# Fitting a minibinder to a helix-turn-helix domain

Exposed tyrosines, amides, serines and charged side chains make an awkward surface to bind. Rings reward burial, but every polar group that is covered loses its water and needs a new partner. That was the problem posed by this site on a helix-turn-helix domain-containing protein from Eubacteriales, whose sequence here may represent just one domain.

Target sequence: ETGQAYTAYLTQVRLDKAVELLNKTDDKTYVIAAKVGYQEQNYFSYVFKRRFGVSPSKYRMEHGSCEK

Starting minibinder, 94 residues: NGLSEEEEAQIIKQVLSLLFLAAELAAFIGSEEAKREFASIVRKYAEKGLKEHAEEFLDELIDAAERYGVTDEQMRRLHSRAYRKGVAAFAAMQ

Backbone model:
């Protein structure tokens, strides 16, 4: 497949891992960005928001609002 | 304060990179309308507290860039340039 399709798949995998870390840890956004392969948190947050509609911090707050 | 040295450095780098991103976006789009809009966003968050509201600042930059038709590929390149400038500015402060 084209490099565009590979990049989209890789982005999806990285962002799914980021969601896992947001749910399971208290790691800061820059830590999560590094763990999933982004060197700086602003671009990570941009890509995350493009995928999920909200920033990583808002995503965590919305998930935390769902009482367990 | 209560932040570690590393956490504070990361926040400062983030804020510097966002300021450069706003400048990069204004220059890339180039219209007087865009320049005024991005300057207004910067002023708004400078008044609210750039460190405390960095994610909101980024969100507003992204929303504005989208309205001006900036593509994902262009945003990737603009983020990269802004980050490099932000890191360089942070290093100059040390």
């Amino acid at each position: 497949e084209t490099g565009q399709a590979y990049t989209a798949y890789l982005t999806q995998v990285r962002l799914d891992k980021a969601v896992e870390l947001l749910n399971k840890t208290d790691d800061k956004t820059y830590v999560i960005a590094a763990k999933v392969g982004y060197q700086e948190q602003n671009y990570f947050s941009y890509v995350f928001k493009r995928r999920f509609g909200v920033s990583p911090s808002k995503y965590r707050m919305e998930h935390g609002s769902c009482e367990k | 304060n209560g932040l570690s040295e590393e956490e504070e450095a990361q926040i400062i780098k983030q804020v510097l990179s966002l300021l450069f991103l706003a400048a990069e976006l204004a220059a890339f789009i180039g219209s007087e309308e865009a320049k005024r809009e991005f300057a207004s966003i910067v002023r708004k968050y400078a008044e609210k507290g750039l460190k405390e509201h960095a994610e909101e600042f980024l969100d507003e930059l992204i929303d504005a860039a989208e309205r001006y038709g900036v593509t994902d590929e262009q945003m990737r390149r603009l983020h990269s340039r802004a980050y490099r400038k932000g890191v360089a500015a942070f290093a100059a402060m040390q």

All structures and binding effects described here were computed, not measured. Mutations were always in the binder, and each variant was built on the running best and compared with it.

## The tyrosine patch and the serine rim

The first variant, p.His79Tyr, replaced a helix 4 histidine that lay against target Asn42, Tyr43 and Tyr46. It ranked lower and was dropped. Tyrosine kept the same neighbours, while binder Gln14 gained a hydrogen bond to target Gln41. The contacts did not explain the loss, though the hydroxyl may have been hard to accommodate.

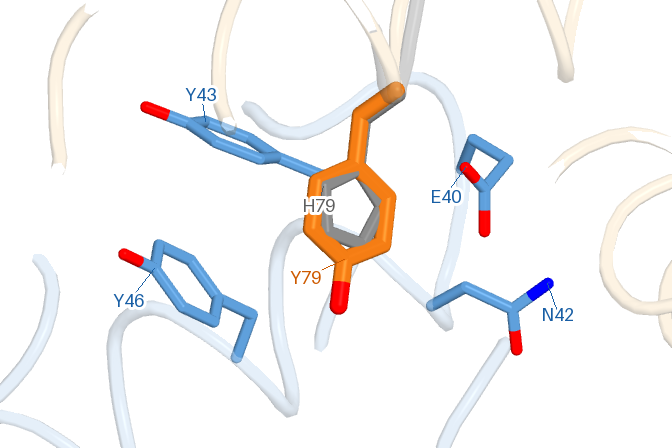
The p.His79Tyr mutation beside target Asn42, Tyr43 and Tyr46, with the old side chain gray, the new one orange and target residues blue. Here and below, any dashes link polar atoms that lie close in one sampled model; a bond that most other predictions lack is treated as absent in the text.

Binder Glu55, on helix 3, hydrogen-bonded to target Ser55 and Ser57. With p.Glu55Asp, predicted binding was essentially unchanged, so the starting design stayed. The shorter acid bonded only to target Ser57, suggesting that the full reach was dispensable.

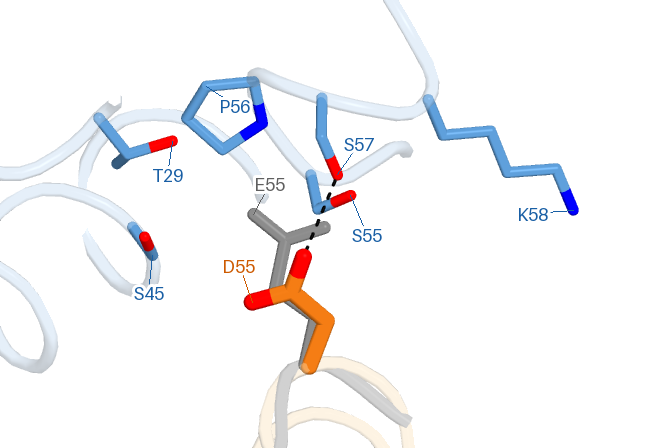
The p.Glu55Asp mutation near target Ser55 and Ser57.

Next, p.Glu55Leu altered that serine contact alongside p.Asp72Glu, where the aspartate had hydrogen-bonded to target Tyr46 and formed a salt bridge with target Arg50. The pair was predicted to impair binding and was discarded. Leucine only grazed target Ser57, and the longer acid kept the bridge but lost the tyrosine bond. Either could have been responsible.

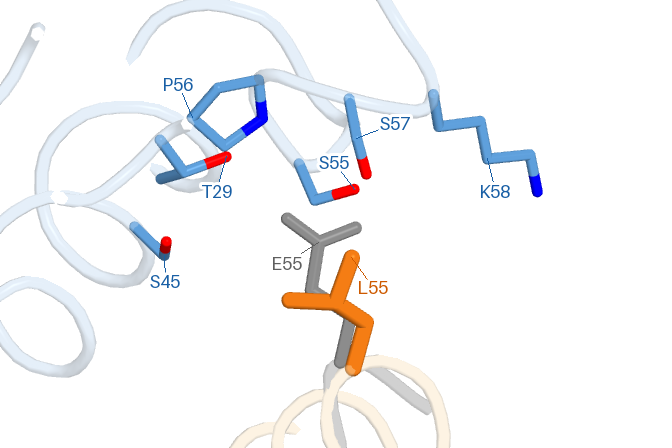
The p.Glu55Leu mutation near target Ser55 and Ser57.

## Target Asn42 and its surroundings

On helix 1, p.Leu18Glu replaced a leucine resting against target Asn42. The variant ranked far lower and was dropped. Glutamate still touched that asparagine, but binder Gln14 lost a hydrogen bond to it, and binder Glu55 lost one to target Ser55. Partly burying an unpaired charge was probably costly.

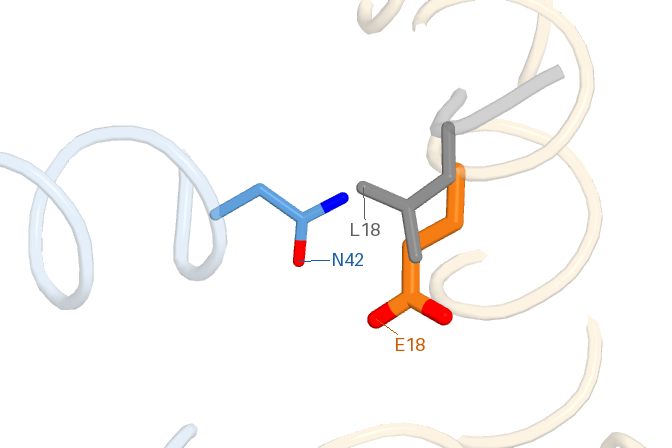
The p.Leu18Glu mutation beside target Asn42.

Another variant combined p.Asp59Lys, at an aspartate salt-bridged to target Lys49, with p.His79Tyr over the tyrosine patch. By the model, it was far less likely to bind, and it was rejected. No reliable pose emerged. Since the tyrosine alone had cost less, repulsion between the lysines plausibly added to the damage.

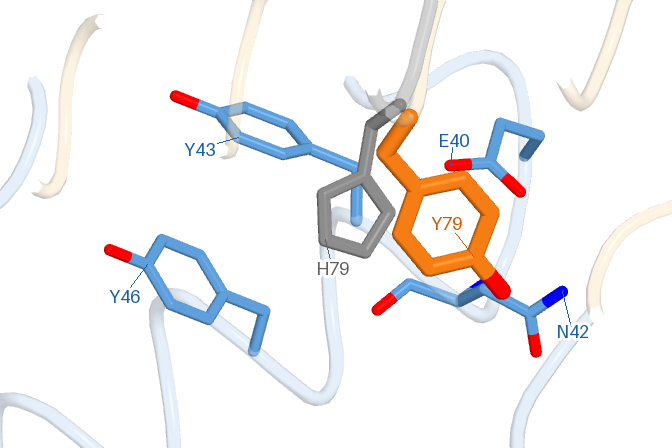
The p.His79Tyr mutation near target Asn42, Tyr43 and Tyr46, with the variant laid onto the earlier design's pose.

Binder Val15 had no consistent target contact, whereas binder His79 met target Asn42, Tyr43 and Tyr46. Together, p.Val15Ile and p.His79Phe improved predicted binding and gave a new running best. Isoleucine made no lasting contact either, phenylalanine kept the histidine's neighbours, and binder Gln14 again bonded to target Gln41. A ring without polar groups may have suited this patch, but neither mutation was tested alone.

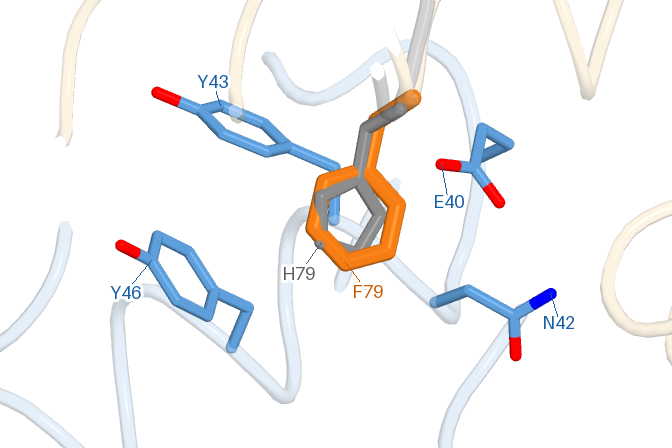
The p.His79Phe mutation against target Asn42, Tyr43 and Tyr46.

The pair p.Glu55Val and p.Arg76Lys changed the acid bonded to the target serines and an arginine lying against target Tyr43. Its rank was about the same, and it was not adopted. Lysine preserved the tyrosine contact, while valine merely brushed the serines, another hint that those hydrogen bonds contributed little.

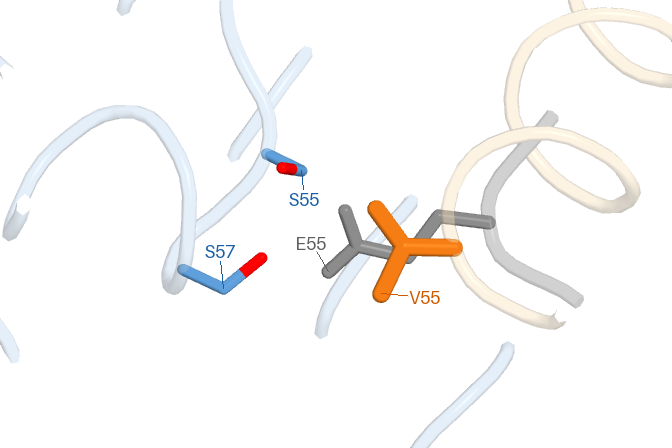
The p.Glu55Val mutation near target Ser55 and Ser57.

With p.Leu58Asn, an amide replaced a helix 3 leucine that touched target Asn42. This variant ranked higher and became the running best. The new asparagine kept the contact and added a hydrogen bond to that residue's backbone, probably satisfying a polar group that leucine could only cover. Binder Glu55 also reached the backbone of target Ser57, although binder Asp59 lost its bridge to target Lys49.

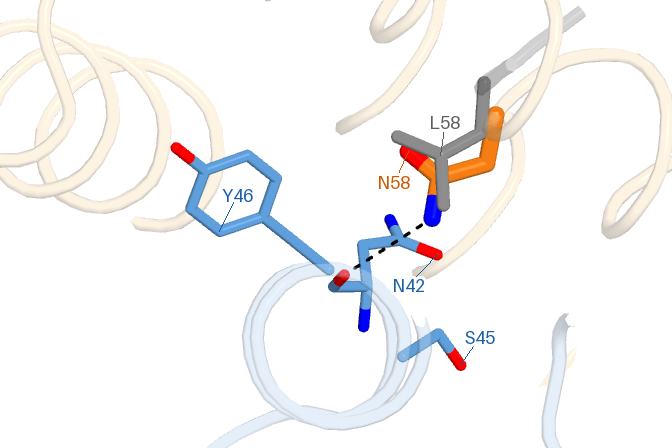
The p.Leu58Asn mutation beside target Asn42, Ser45 and Tyr46.

## The rim and its links to the centre

On this background, p.Glu55Asp shortened an acid that bonded to both target serines, including the Ser57 backbone. Predicted binding held level, and the running best stood. Aspartate scarcely reached target Ser57, so even the added backbone bond seemed expendable.

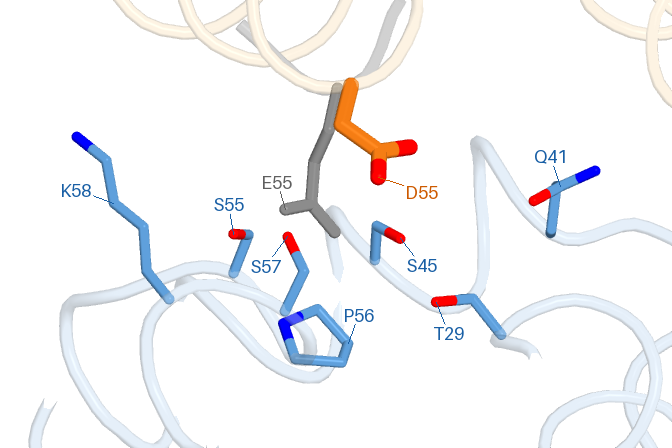
The p.Glu55Asp mutation near target Ser55 and Ser57.

Binder Gln10 leaned on target Tyr30. The variant p.Gln10His ranked about equally and was not kept. Histidine made the same contact, with no evident benefit from its ring.

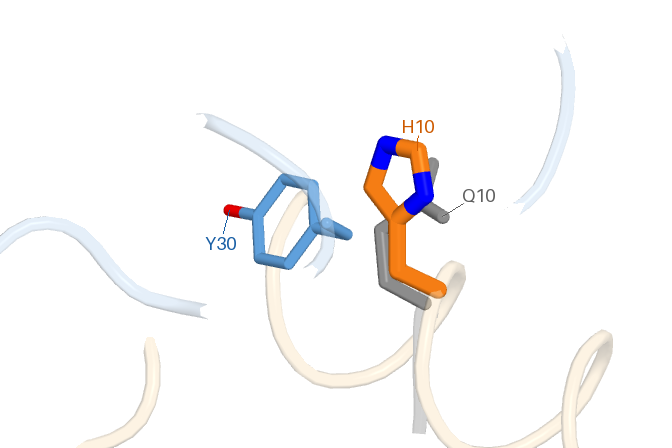
The p.Gln10His mutation beside target Tyr30.

Then p.Asn58His changed the amide bonded to the target Asn42 backbone, and p.Tyr83Lys replaced a ring lying along target Gln39 and Glu40. Predicted binding was greatly reduced, and both were discarded. Histidine retained the bond and also touched target Ser45 and Tyr46, while lysine met only target Glu40. Crowding by the histidine or loss of the tyrosine ring could each have mattered.

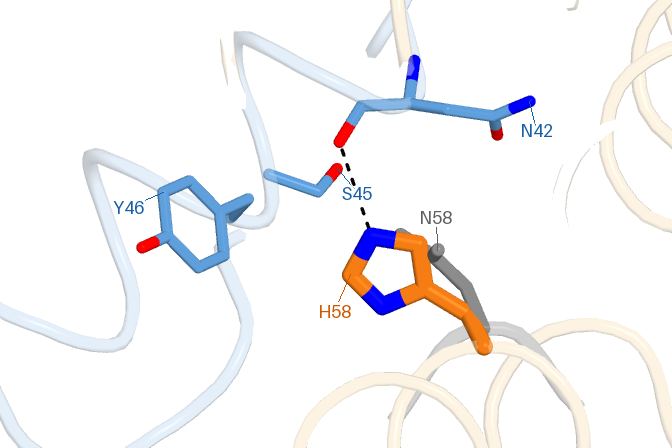
The p.Asn58His mutation beside target Asn42, Ser45 and Tyr46.

Combining p.Gln10His, beside target Tyr30, with p.Tyr83His, beside target Gln39 and Glu40, left the variant about as likely to bind, by the model. It was not adopted. Binder His10 held its contact and binder His83 touched only target Glu40, so the Gln39 contact appeared optional.

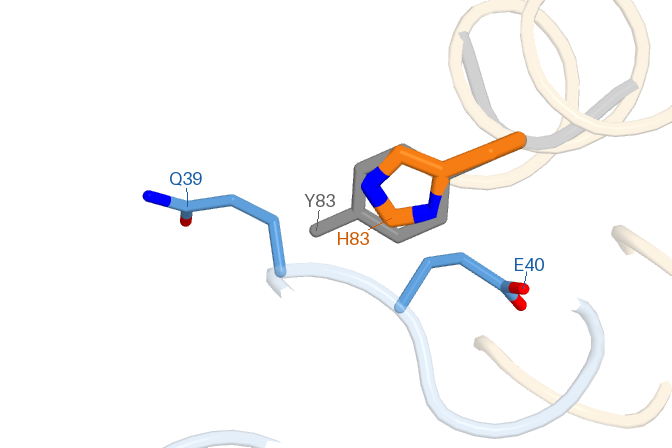
The p.Tyr83His mutation near target Gln39 and Glu40.

The next variant paired p.Glu55Asp at the serines with p.Asp72Asn, at the acid linking target Tyr46 and Arg50. Predicted binding was unchanged, as was the running best. Aspartate bonded to target Ser57, and asparagine hydrogen-bonded to both of its predecessor's partners. Length and hydrogen bonding may therefore have mattered more than charge at binder position 72.

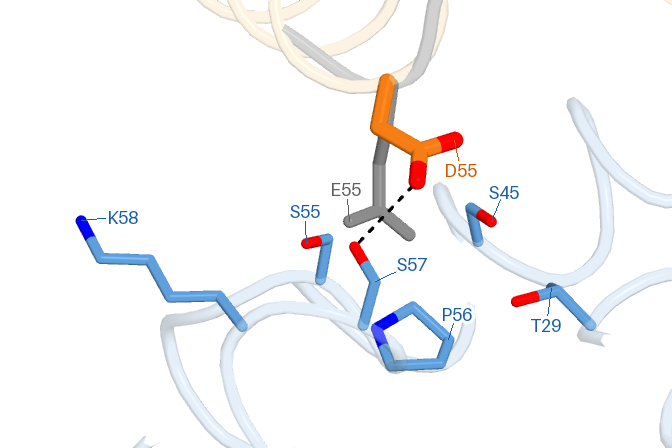
The p.Glu55Asp mutation near target Ser55 and Ser57.

Binder Asp59 now only skimmed target Lys49 and Ser55, while binder Tyr83 still met target Gln39 and Glu40. Introducing p.Asp59Tyr and p.Tyr83Arg was predicted to impair binding severely, and the pair was dropped. The new tyrosine touched target Ser45, Lys49 and Ser55 and bonded to the Ser45 backbone, and arginine kept the old ring's neighbours. However, binder Asp63 lost its salt bridge to target Lys49. Added bulk may have disturbed that region, though the arginine could not be cleared of blame.

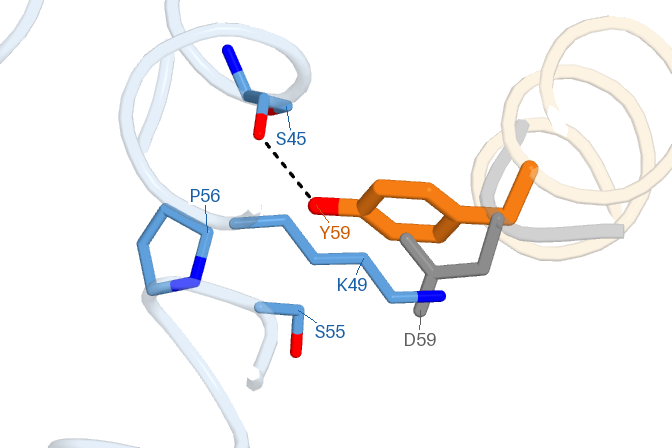
The p.Asp59Tyr mutation among target Ser45, Lys49 and Ser55.

Alone, p.Tyr83His exchanged the ring beside target Gln39 and Glu40 for a smaller one. It ranked about the same and was not retained. Again only the Glu40 contact remained, which apparently sufficed.

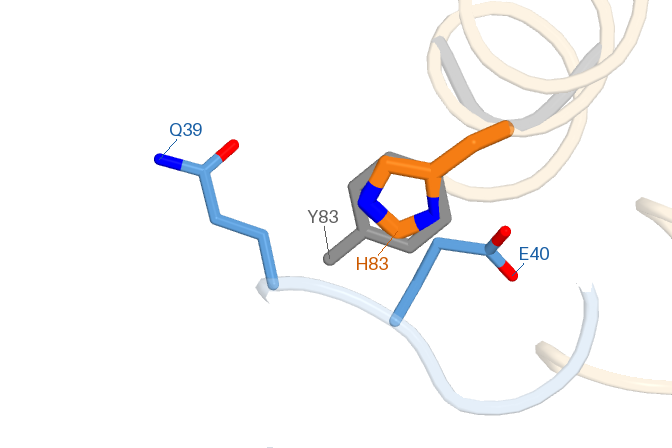
The p.Tyr83His mutation near target Gln39 and Glu40.

## Helix 3 and the flanking contacts

The adjacent mutations p.Asn58Gln and p.Asp59His altered the amide bonded to the target Asn42 backbone and the acid near target Lys49. The variant was less likely to bind, by the model, and was rejected. Glutamine kept the backbone bond and histidine bonded to the lysine, but binder Glu55 loosened its hold on target Ser57. Larger side chains may have fitted poorly, though their effects were not separated.

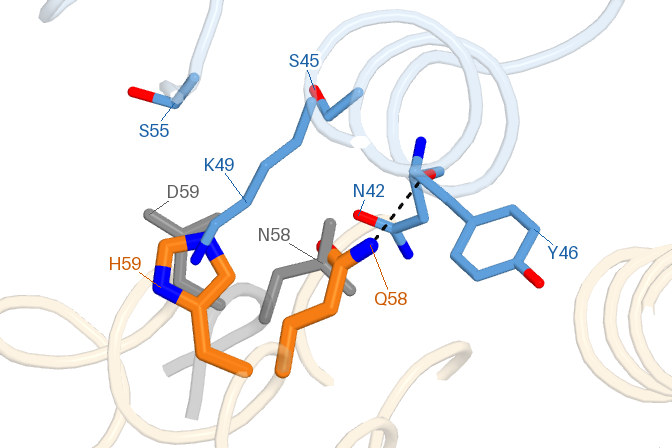
The p.Asn58Gln and p.Asp59His mutations near target Asn42, Ser45, Tyr46 and Lys49.

With p.Gln10Glu, the amide against target Tyr30 became an acid. Predicted binding hardly moved, and the running best remained. The contact persisted, suggesting a position wet enough to tolerate charge.

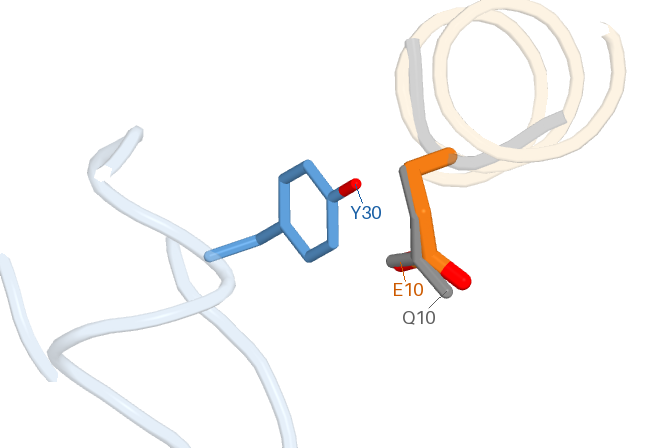
The p.Gln10Glu mutation beside target Tyr30.

Binder Ile62 rested on target Tyr46. Trimming it through p.Ile62Val gave a similar rank and was not carried forward. Valine still reached the ring, so the extra carbon seemed unnecessary.

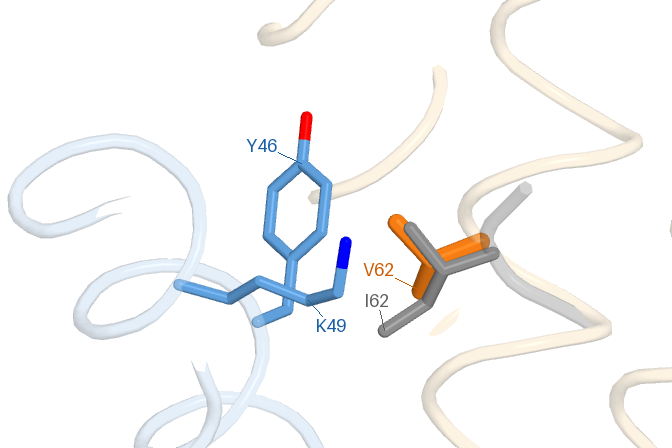
The p.Ile62Val mutation near target Tyr46 and Lys49.

Binder Glu66 lay just within reach of target Arg50. Its charge was reversed by p.Glu66Lys, accompanied by p.Tyr83His beside target Gln39 and Glu40. This variant ranked lower and was dropped. Lysine found no stable partner, histidine touched target Glu40, and binder Asp59 regained its bridge to target Lys49. Because the histidine alone had been neutral, the lysine was the likelier cause, perhaps through repulsion from target Arg50.

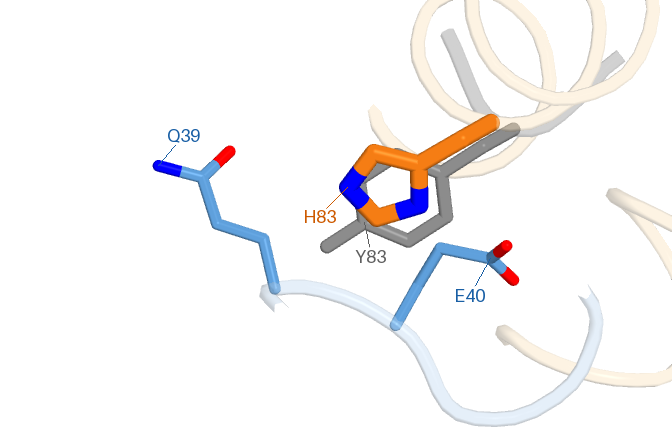
The p.Tyr83His mutation near target Gln39 and Glu40.

## The assembled interface

The best design overall carried p.Val15Ile, p.Leu58Asn and p.His79Phe. It ranked higher than the start, and its interface was predicted with confidence.

Final sequence: NGLSEEEEAQIIKQILSLLFLAAELAAFIGSEEAKREFASIVRKYAEKGLKEHAEEFNDELIDAAERYGVTDEQMRRLFSRAYRKGVAAFAAMQ

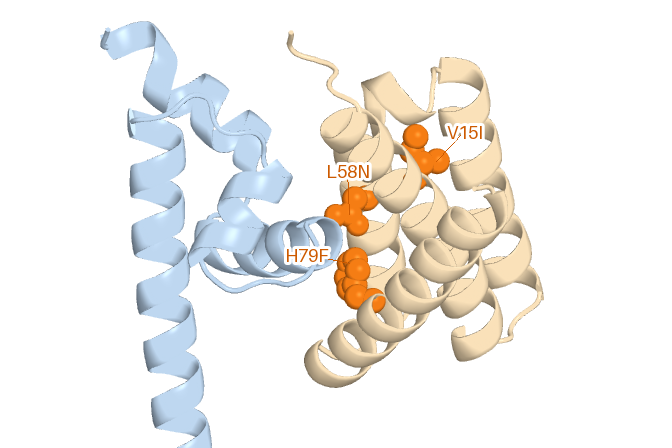
The final complex, with the target pale blue, the binder pale orange and side chains differing from the start as orange spheres.

## What this target wants

The predictions favored a mostly nonpolar cover over target Asn42, Tyr43 and Tyr46, with well-placed hydrogen bonds. Binder Phe79, introduced with Ile15, spanned this patch. Binder Leu18, Met75 and isoleucine or valine at 62 surrounded it, with arginine or lysine at 76 against target Tyr43. Binder Gln14 bonded to target Gln41 and Asn42, and a compact amide at binder position 58, reaching the Asn42 backbone, gave the only isolated gain.

Facing target Lys49 and Arg50, the predictions favored keeping binder acids at 59, 63 and 66, with aspartate or asparagine at 72. Binder positions 10 and 55 were permissive, and 83 accepted tyrosine or histidine.

The clearest things to avoid were an acid at binder position 18, tyrosine at 79 and positive charge facing the target's basic residues. Larger residues at binder positions 58 and 59, glutamate at 72, leucine at 55, and lysine or arginine at 83 appeared only in lower-ranked pairs, so they remained suspects. Extra contacts alone did not guarantee better predicted binding.